Fitting a minibinder to a mixed nonpolar and charged site on an RNA methyltransferase

A site that mixes exposed aromatic rings with flexible, charged side chains poses an awkward problem: a binder has to cover nonpolar surface without stripping water from polar groups it cannot satisfy. The site here belonged to an RNA methyltransferase from an Omnitrophica bacterium, and the binder was a helical miniprotein of 63 residues. None of these binders was made or tested, so all structures and outcomes are predictions.

The target sequence, possibly one domain of the protein: MALVEKLSYTPFEDLLYDKADKKRSFIFLDSINDPHNLGAIIRIAACFGDFAVVIHRHGSCEVNDTVMHVASGGENFIPVSIVNNIPNALIKAKKSGYWIVGTVVEEGEDINEVNLPFPICLVLGSEGKGIRHGIKKHLELKVSLPMRGAGLSFNVAMACAIFCHEISRQMTKGLRK

The starting binder: QDYYISPEELSEYMQEILERFEEKAPNEEEYEESLDEFREEYLKAFKKGDKDEIREFLRKALR

Folding the sequences together gives this model.
Amino acid sequence: MALVEKLSYTPFEDLLYDKADKKRSFIFLDSINDPHNLGAIIRIAACFGDFAVVIHRHGSCEVNDTVMHVASGGENFIPVSIVNNIPNALIKAKKSGYWIVGTVVEEGEDINEVNLPFPICLVLGSEGKGIRHGIKKHLELKVSLPMRGAGLSFNVAMACAIFCHEISRQMTKGLRK
Amino acid sequence: QDYYISPEELSEYMQEILERFEEKAPNEEEYEESLDEFREEYLKAFKKGDKDEIREFLRKALR
Repeated sequence: MALVEKLSYTPFEDLLYDKADKKRSFIFLDSINDPHNLGAIIRIAACFGDFAVVIHRHGSCEVNDTVMHVASGGENFIPVSIVNNIPNALIKAKKSGYWIVGTVVEEGEDINEVNLPFPICLVLGSEGKGIRHGIKKHLELKVSLPMRGAGLSFNVAMACAIFCHEISRQMTKGLRK
Repeated sequence: QDYYISPEELSEYMQEILERFEEKAPNEEEYEESLDEFREEYLKAFKKGDKDEIREFLRKALR
């Protein structure tokens, strides 16, 4: 291993039941297959802090050399977990006091207006298909980014940064009036 | 400051409430139904953003 260190994934249940950090939120990635997007998301989460990233073993790219290059070492500052079944992981999180918040392009609560329940499992879907049906039924709150310009959508990593910013802001400042 | 509920405070309330539901429920199905009902009602109060209503809801759940 002269050129590259391999990432050691953290078991999701170890993170879920760890009470030492009272404010950790999870970012669940549904079908994020592009290493550049995964690396950017890890970097974003690491910059904000108080996040862990959860990927799907069969529905995501692995955290490989490309992902770690893009992440710029972010994988050393936050936990990354891999799960075999996202719905089962969300059920466990719910029973442990987490709230399941999904991102949707339309018809979600405006992220700038909604009070977020904490701690959160934030579910990001793919840019083309969004969050898959089997996962959608577990969502308790759906949030959207308000867009008043061209009829385009954000890259998933860019959207992640905006959602993480608001989550971090509410964690520090408390609920909106 | 008294008008805000910190995420740390919310997490502590949630853990206590979960422990109570686990203690009272006779089986897993009734535990899950009770938890779902609580979470639905909590989200309704939380979405309105009235900190006093949220605090009162949490106090009643812990009584």

Each round was compared with the baseline, meaning the best design up to that point. All mutations were in the binder.

Round 1 made p.Leu35Ala in helix 2, where the leucine only grazed target Lys95. The variant ranked better and became the baseline. Ala35 had no lasting target contact, but Lys95 changed partners, losing its salt bridge to binder Glu32 while gaining one to binder Glu22 and packing against binder Tyr31. The smaller side chain may have let its neighbours settle around the lysine.

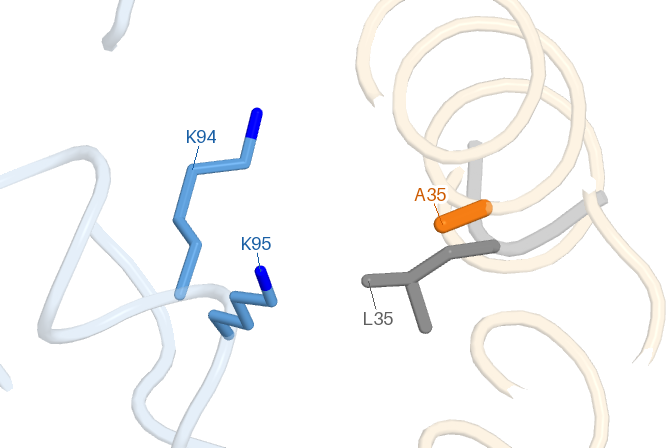
The p.Leu35Ala site with target Lys94 and Lys95, showing the old side chain in gray, the new one in orange and target residues in blue. Throughout, dashed lines are the polar contacts of just the one model drawn; the text goes by what most predictions agree on, which may be fewer bonds.

Round 2 tried p.Glu12Gln, at a helix 1 glutamate that formed a salt bridge with target Lys22. The ranking hardly moved, and the baseline stayed. Gln12 made no steady contact, suggesting that the ion pair had been worth little, as is common when water competes for both charges.

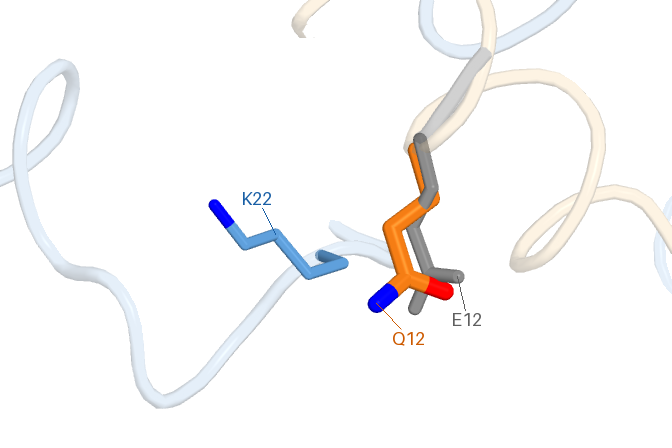
The p.Glu12Gln mutation beside target Lys22.

Round 3 combined p.Leu18Arg, p.Glu28Tyr and p.Phe46His. Leu18 had brushed target Lys94, Lys95 and Gly97, Glu28 had paired with Lys95, and Phe46 in helix 2 had rested on target loop residues Asn115, Leu116, Pro117 and Leu175. This design was predicted to bind more weakly. The binder shifted, leaving Arg18 without a partner, Tyr28 just reaching Lys95 and His46 just reaching Asn115. Both patches apparently loosened, though no single mutation could be blamed.

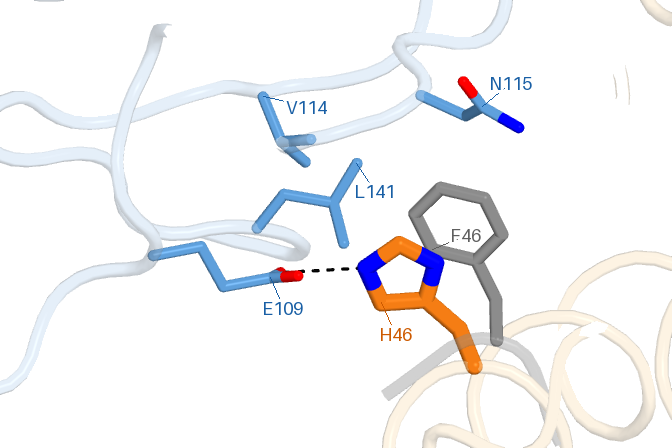
The p.Phe46His site with target Glu109, Val114, Asn115 and Leu141, the old binder overlaid on the new pose.

Round 4 introduced p.Leu18Tyr, p.Asp36Lys and p.Gly49Ala. Leu18 had the light contacts just described, Asp36 formed a salt bridge with target Lys94, and loop residue Gly49 skimmed target Asn115, Arg176 and Lys177. The combination ranked worse. Tyr18 packed against target Lys95 and Gly97, but binder Glu22 and Tyr31 lost their hold on Lys95. Lys36 found no partner, and Ala49 only grazed Asn115. Either competition around Lys95 or the charge reversal near Lys94 could have been responsible.

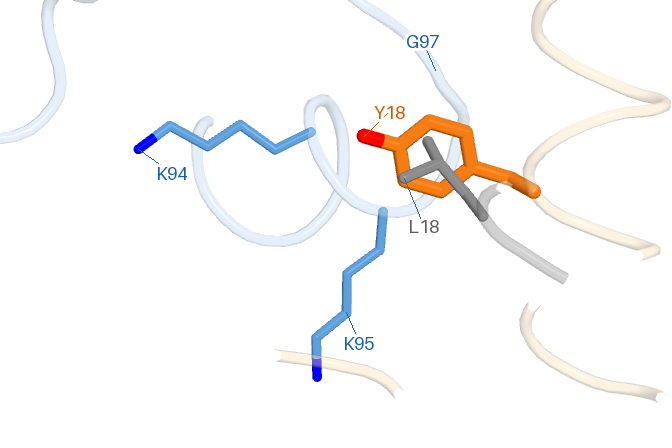
The p.Leu18Tyr mutation with target Lys94, Lys95 and Gly97.

Round 5 paired p.Ser11Ala with p.Gln15Lys in helix 1. Ser11 had lightly touched target Phe118 and Pro119, and Gln15 target Lys19 and Ser96. Predicted binding was essentially unchanged, so neither was kept. Ala11 packed against Pro119, while Lys15 made glancing contact with target Leu16 and Ser96, probably too small a change to matter.

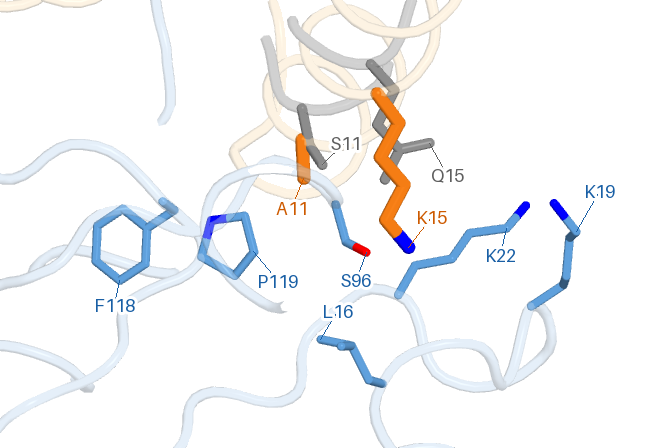
The p.Ser11Ala and p.Gln15Lys mutations with target Leu16, Lys19, Lys22, Ser96, Phe118 and Pro119.

Round 6 changed the same peripheral positions with p.Ser11Phe and p.Gln15Asp, and added p.Met14His at a methionine lying against target Trp99. It ranked far worse. Phe11 reached target Lys22 and Pro119, His14 met target Gly97 and Trp99, and Asp15 brushed Lys22. However, binder Pro7 came off target Phe118, and binder Glu22 and Tyr31 left target Lys95. Histidine may have been a poor substitute for flexible, nonpolar methionine, or the bulky phenylalanine may have displaced the helix.

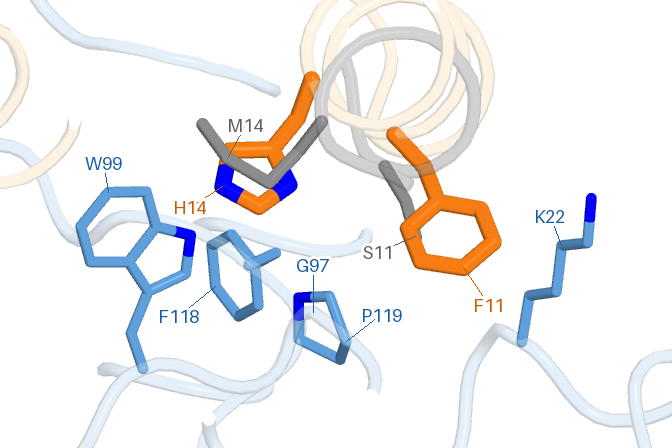
The p.Ser11Phe and p.Met14His mutations with target Lys22, Gly97, Trp99, Phe118 and Pro119.

Round 7 made p.Glu8Ala and p.Tyr42Ser. Glu8 had scarcely reached target Lys23, whereas Tyr42 in helix 2 lay against target Trp99. Weaker binding was predicted. Ala8 had no steady contact, and although Ser42 still touched Trp99, a serine probably covered much less of the ring. Binder Leu43 also lost target Pro117, and binder Glu22 and Tyr31 again lost target Lys95.

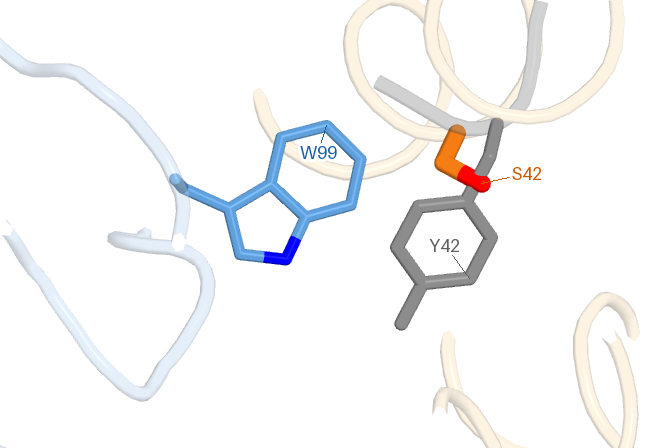
The p.Tyr42Ser mutation beside target Trp99.

Round 8 brought together p.Ser11Asn, p.Leu43Glu and p.Phe46Glu. Ser11 had skimmed target Phe118 and Pro119, Leu43 had packed against target Pro117 and Glu140, and Phe46 had covered target Asn115 to Pro117 and Leu175. The result ranked far worse. The binder could not be placed reliably, so there were no new contacts to interpret. Plausibly, carboxylates were too costly to bury against this largely nonpolar patch, especially next to Glu140.

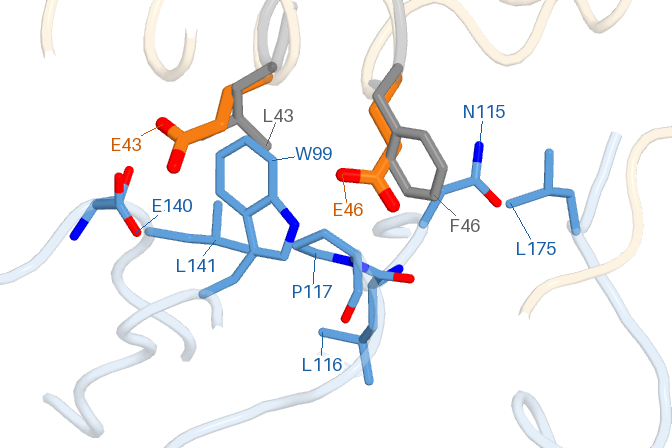
The p.Phe46Glu and p.Leu43Glu mutations overlaid on the earlier design's pose, with target Trp99, Asn115, Leu116, Pro117, Glu140, Leu141 and Leu175.

Round 9 tried p.Glu8Asp, p.Tyr31Phe and p.Phe46His. Glu8 had grazed target Lys23, Tyr31 had leaned on target Lys95, and Phe46 had covered the patch around target Pro117. The variant came out about level and was not adopted. In a shifted pose, His46 hydrogen-bonded to the backbone of target Asn115 and Leu116, while Phe31 only brushed Lys95 and Asp8 skimmed target Lys22 and Lys23. Gains and losses may have cancelled.

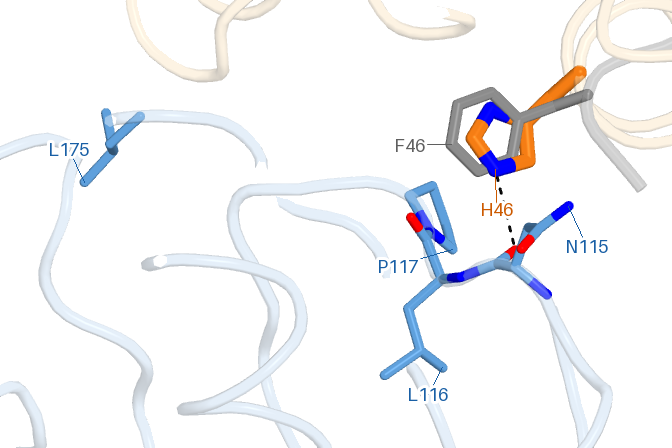
The p.Phe46His mutation with target Asn115, Leu116, Pro117 and Leu175.

Round 10 reversed charges in helix 3 with p.Asp52Lys and p.Lys60Glu, where neither original residue had a steady target contact. There was no appreciable change in rank, and the baseline stood. The replacements also stayed clear of the target, which likely explained the indifference.

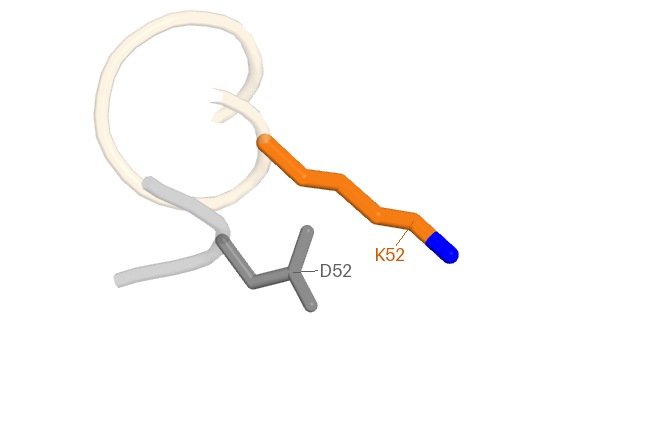
The p.Asp52Lys mutation, with no target residue near enough to draw.

Round 11 combined p.Gln15Arg with p.Phe46His. Gln15 had grazed target Lys19 and Ser96, and Phe46 had packed against target Asn115, Leu116, Pro117 and Leu175. This pair was predicted to bind more tightly, and both mutations entered the baseline. His46 kept all that packing and added a hydrogen bond to the Leu116 backbone, binder Lys47 gained target Val114, and Arg15 merely brushed Ser96. A ring that can also hydrogen-bond seemed to suit this loop, but rounds 3 and 9 suggested that any benefit depended on the accompanying mutations and the pose.

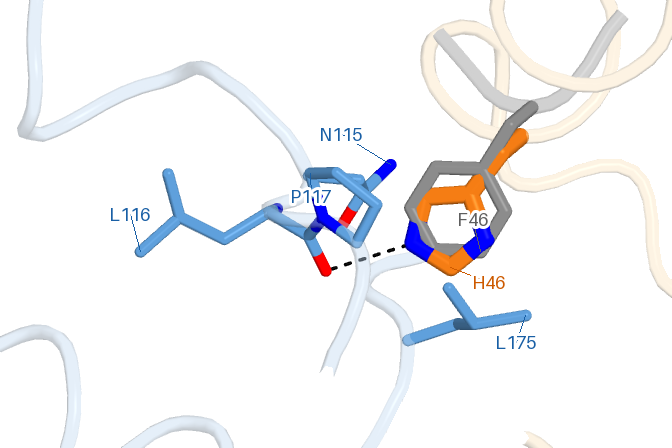
Target Asn115, Leu116, Pro117 and Leu175 around p.Phe46His.

Round 12 introduced p.Pro7Asn, p.Glu41Lys and p.Lys51Val. Pro7 in helix 1 had rested on target Phe118 and Met171, Glu41 had no steady partner, and Lys51 in helix 3 had lain against target Leu175. The design ranked far better, and all three were carried forward. Asn7 kept Phe118 and hydrogen-bonded to the backbone of target Gln170 and Met171. Val51 packed against target Leu175, Arg176 and Lys177, while Lys41 stayed off the interface. Binder Tyr3 gained packing and a backbone-to-backbone hydrogen bond with Lys177, and binder Tyr4 reached Arg176. A fuller grip on the target's C-terminal stretch was the likely reason, though the mutations were not tried separately.

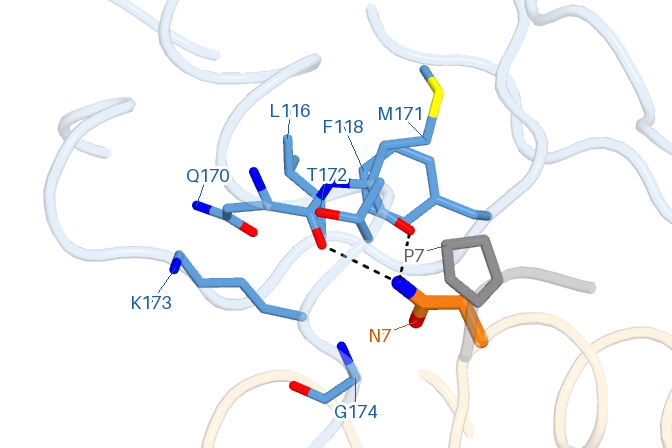
The p.Pro7Asn mutation with target Leu116, Phe118 and Gln170 through Gly174.

Round 13 made p.Leu43Lys alone. In this baseline, the leucine packed against target Trp99, Pro117 and Glu140. Predicted binding was far weaker. Lys43 touched target Trp99 and Leu141 and hydrogen-bonded to the Glu140 backbone, but it lost Pro117 and formed no salt bridge. Binder Lys47 also stopped packing against target Glu109 and Val114. Despite the nearby acid, this position apparently needed a nonpolar side chain, consistent with round 8.

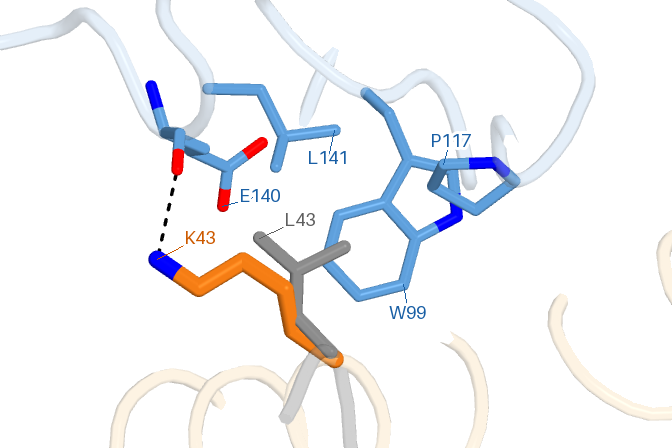
The p.Leu43Lys mutation with target Trp99, Pro117, Glu140 and Leu141.

Round 14 paired p.Leu10Met with p.Tyr42Phe, at residues resting on target Leu175 and Trp99 respectively. The two designs ranked about equally, so the baseline remained. Both replacements kept those partners, and the hydrogen bond from binder His46 moved to the backbone of target Asn115. Read alongside round 7, this suggested that the ring at binder position 42 mattered more than its hydroxyl.

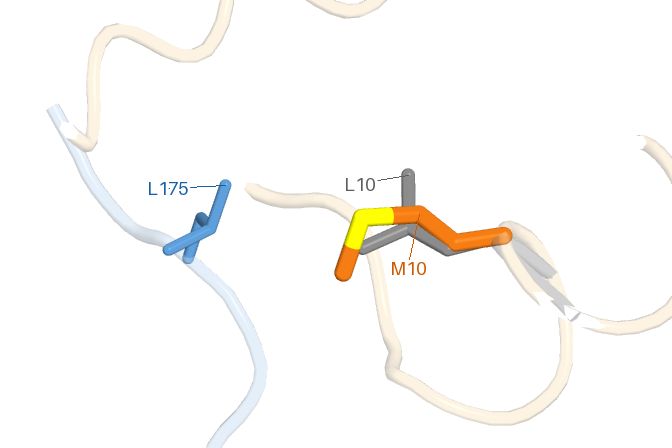
The p.Leu10Met mutation beside target Leu175.

Round 15 tried p.Tyr31Pro and p.Asp52Ser. Tyr31 had packed against target Lys95, and Asp52 by now formed a salt bridge with target Lys177. The variant fell below the baseline in rank. Neither new residue held a target contact, and binder Glu22 and Glu28 lost their salt bridges to Lys95. Proline, lacking a backbone NH, may have disturbed helix 2, and losing the Lys177 pairing could have added to the cost.

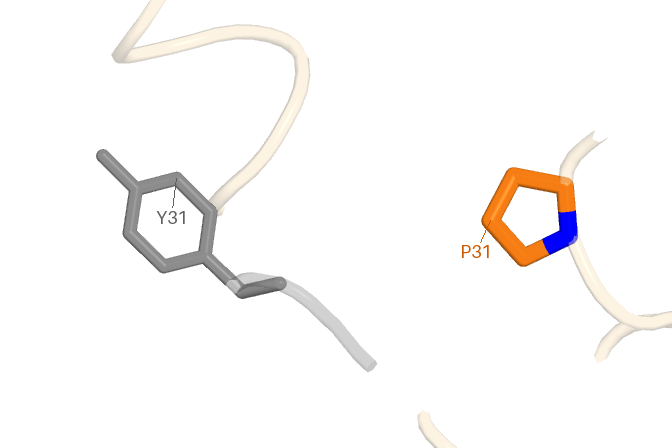
The p.Tyr31Pro site, with the old binder overlaid on the new pose and no target residue near enough to draw.

Round 16 isolated p.Leu10Met, at the helix 1 leucine lying against target Leu175. Predicted binding stayed about the same, and the mutation was not kept. Met10 made the same contact, so either nonpolar side chain appeared adequate.

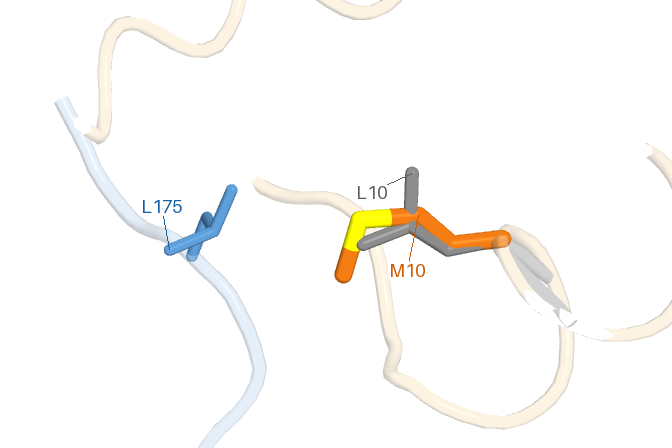
Target Leu175 next to p.Leu10Met.

Round 17 combined p.Glu32Met and p.His46Ser. Glu32 had only skimmed target Ile91, while His46 had packed against target Asn115, Leu116, Pro117 and Leu175 and bonded to the Leu116 backbone. This variant ranked far worse. Met32 had no steady contact, Ser46 only grazed Asn115, and binder Glu22 let go of target Lys95. Losing the ring was the likelier cause, although an effect of Met32 could not be excluded.

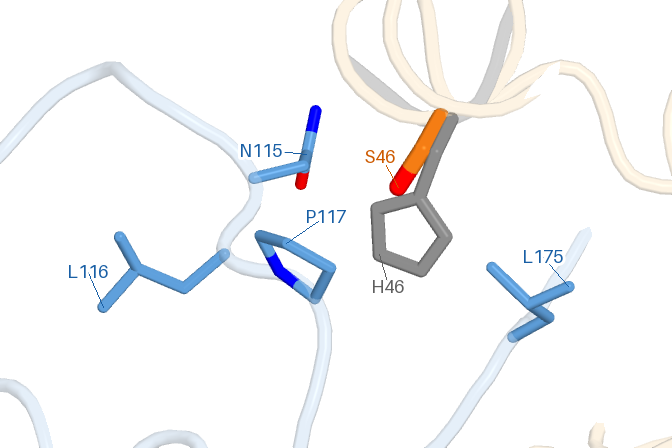
The p.His46Ser mutation with target Asn115, Leu116, Pro117 and Leu175.

The best design overall came from round 12 and carried p.Pro7Asn, p.Gln15Arg, p.Leu35Ala, p.Glu41Lys, p.Phe46His and p.Lys51Val. It ranked far better than the start, with a confidently predicted interface.

Its sequence: QDYYISNEELSEYMREILERFEEKAPNEEEYEESADEFREKYLKAHKKGDVDEIREFLRKALR

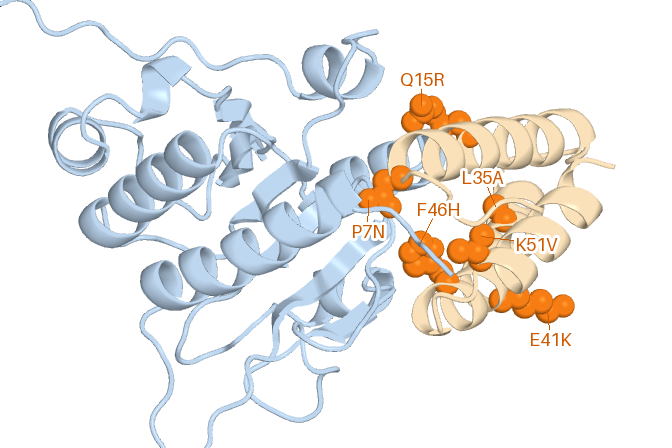
The whole final complex, with the target in pale blue, the binder in pale orange and side chains that differ from the start as orange spheres.

For this target, the predictions favored a largely nonpolar centre, with binder Met14, an aromatic ring at position 42 and Leu43 covering target Trp99, and Leu43 also reaching target Pro117. Binder position 46 suited a ring, with histidine able to bond to the target's loop backbone as well. On one flank, binder Glu22, Glu28 and Tyr31 surrounded target Lys95, apparently helped by a small residue at 35, while binder Asp36 and Arg39 paired with target Lys94 and Glu140 respectively. On the other, the favored design held the target's C-terminal stretch through its own N-terminal backbone, a hydrogen-bonding Asn7 and a nonpolar Val51.

The clearest thing to avoid was a charge at binder position 43. With less certainty, since the mutations came in groups, the predictions also disfavored serine at 42 or 46, an acid at 46, histidine at 14, proline at 31, and changes that pulled binder Glu22 and its neighbours away from target Lys95.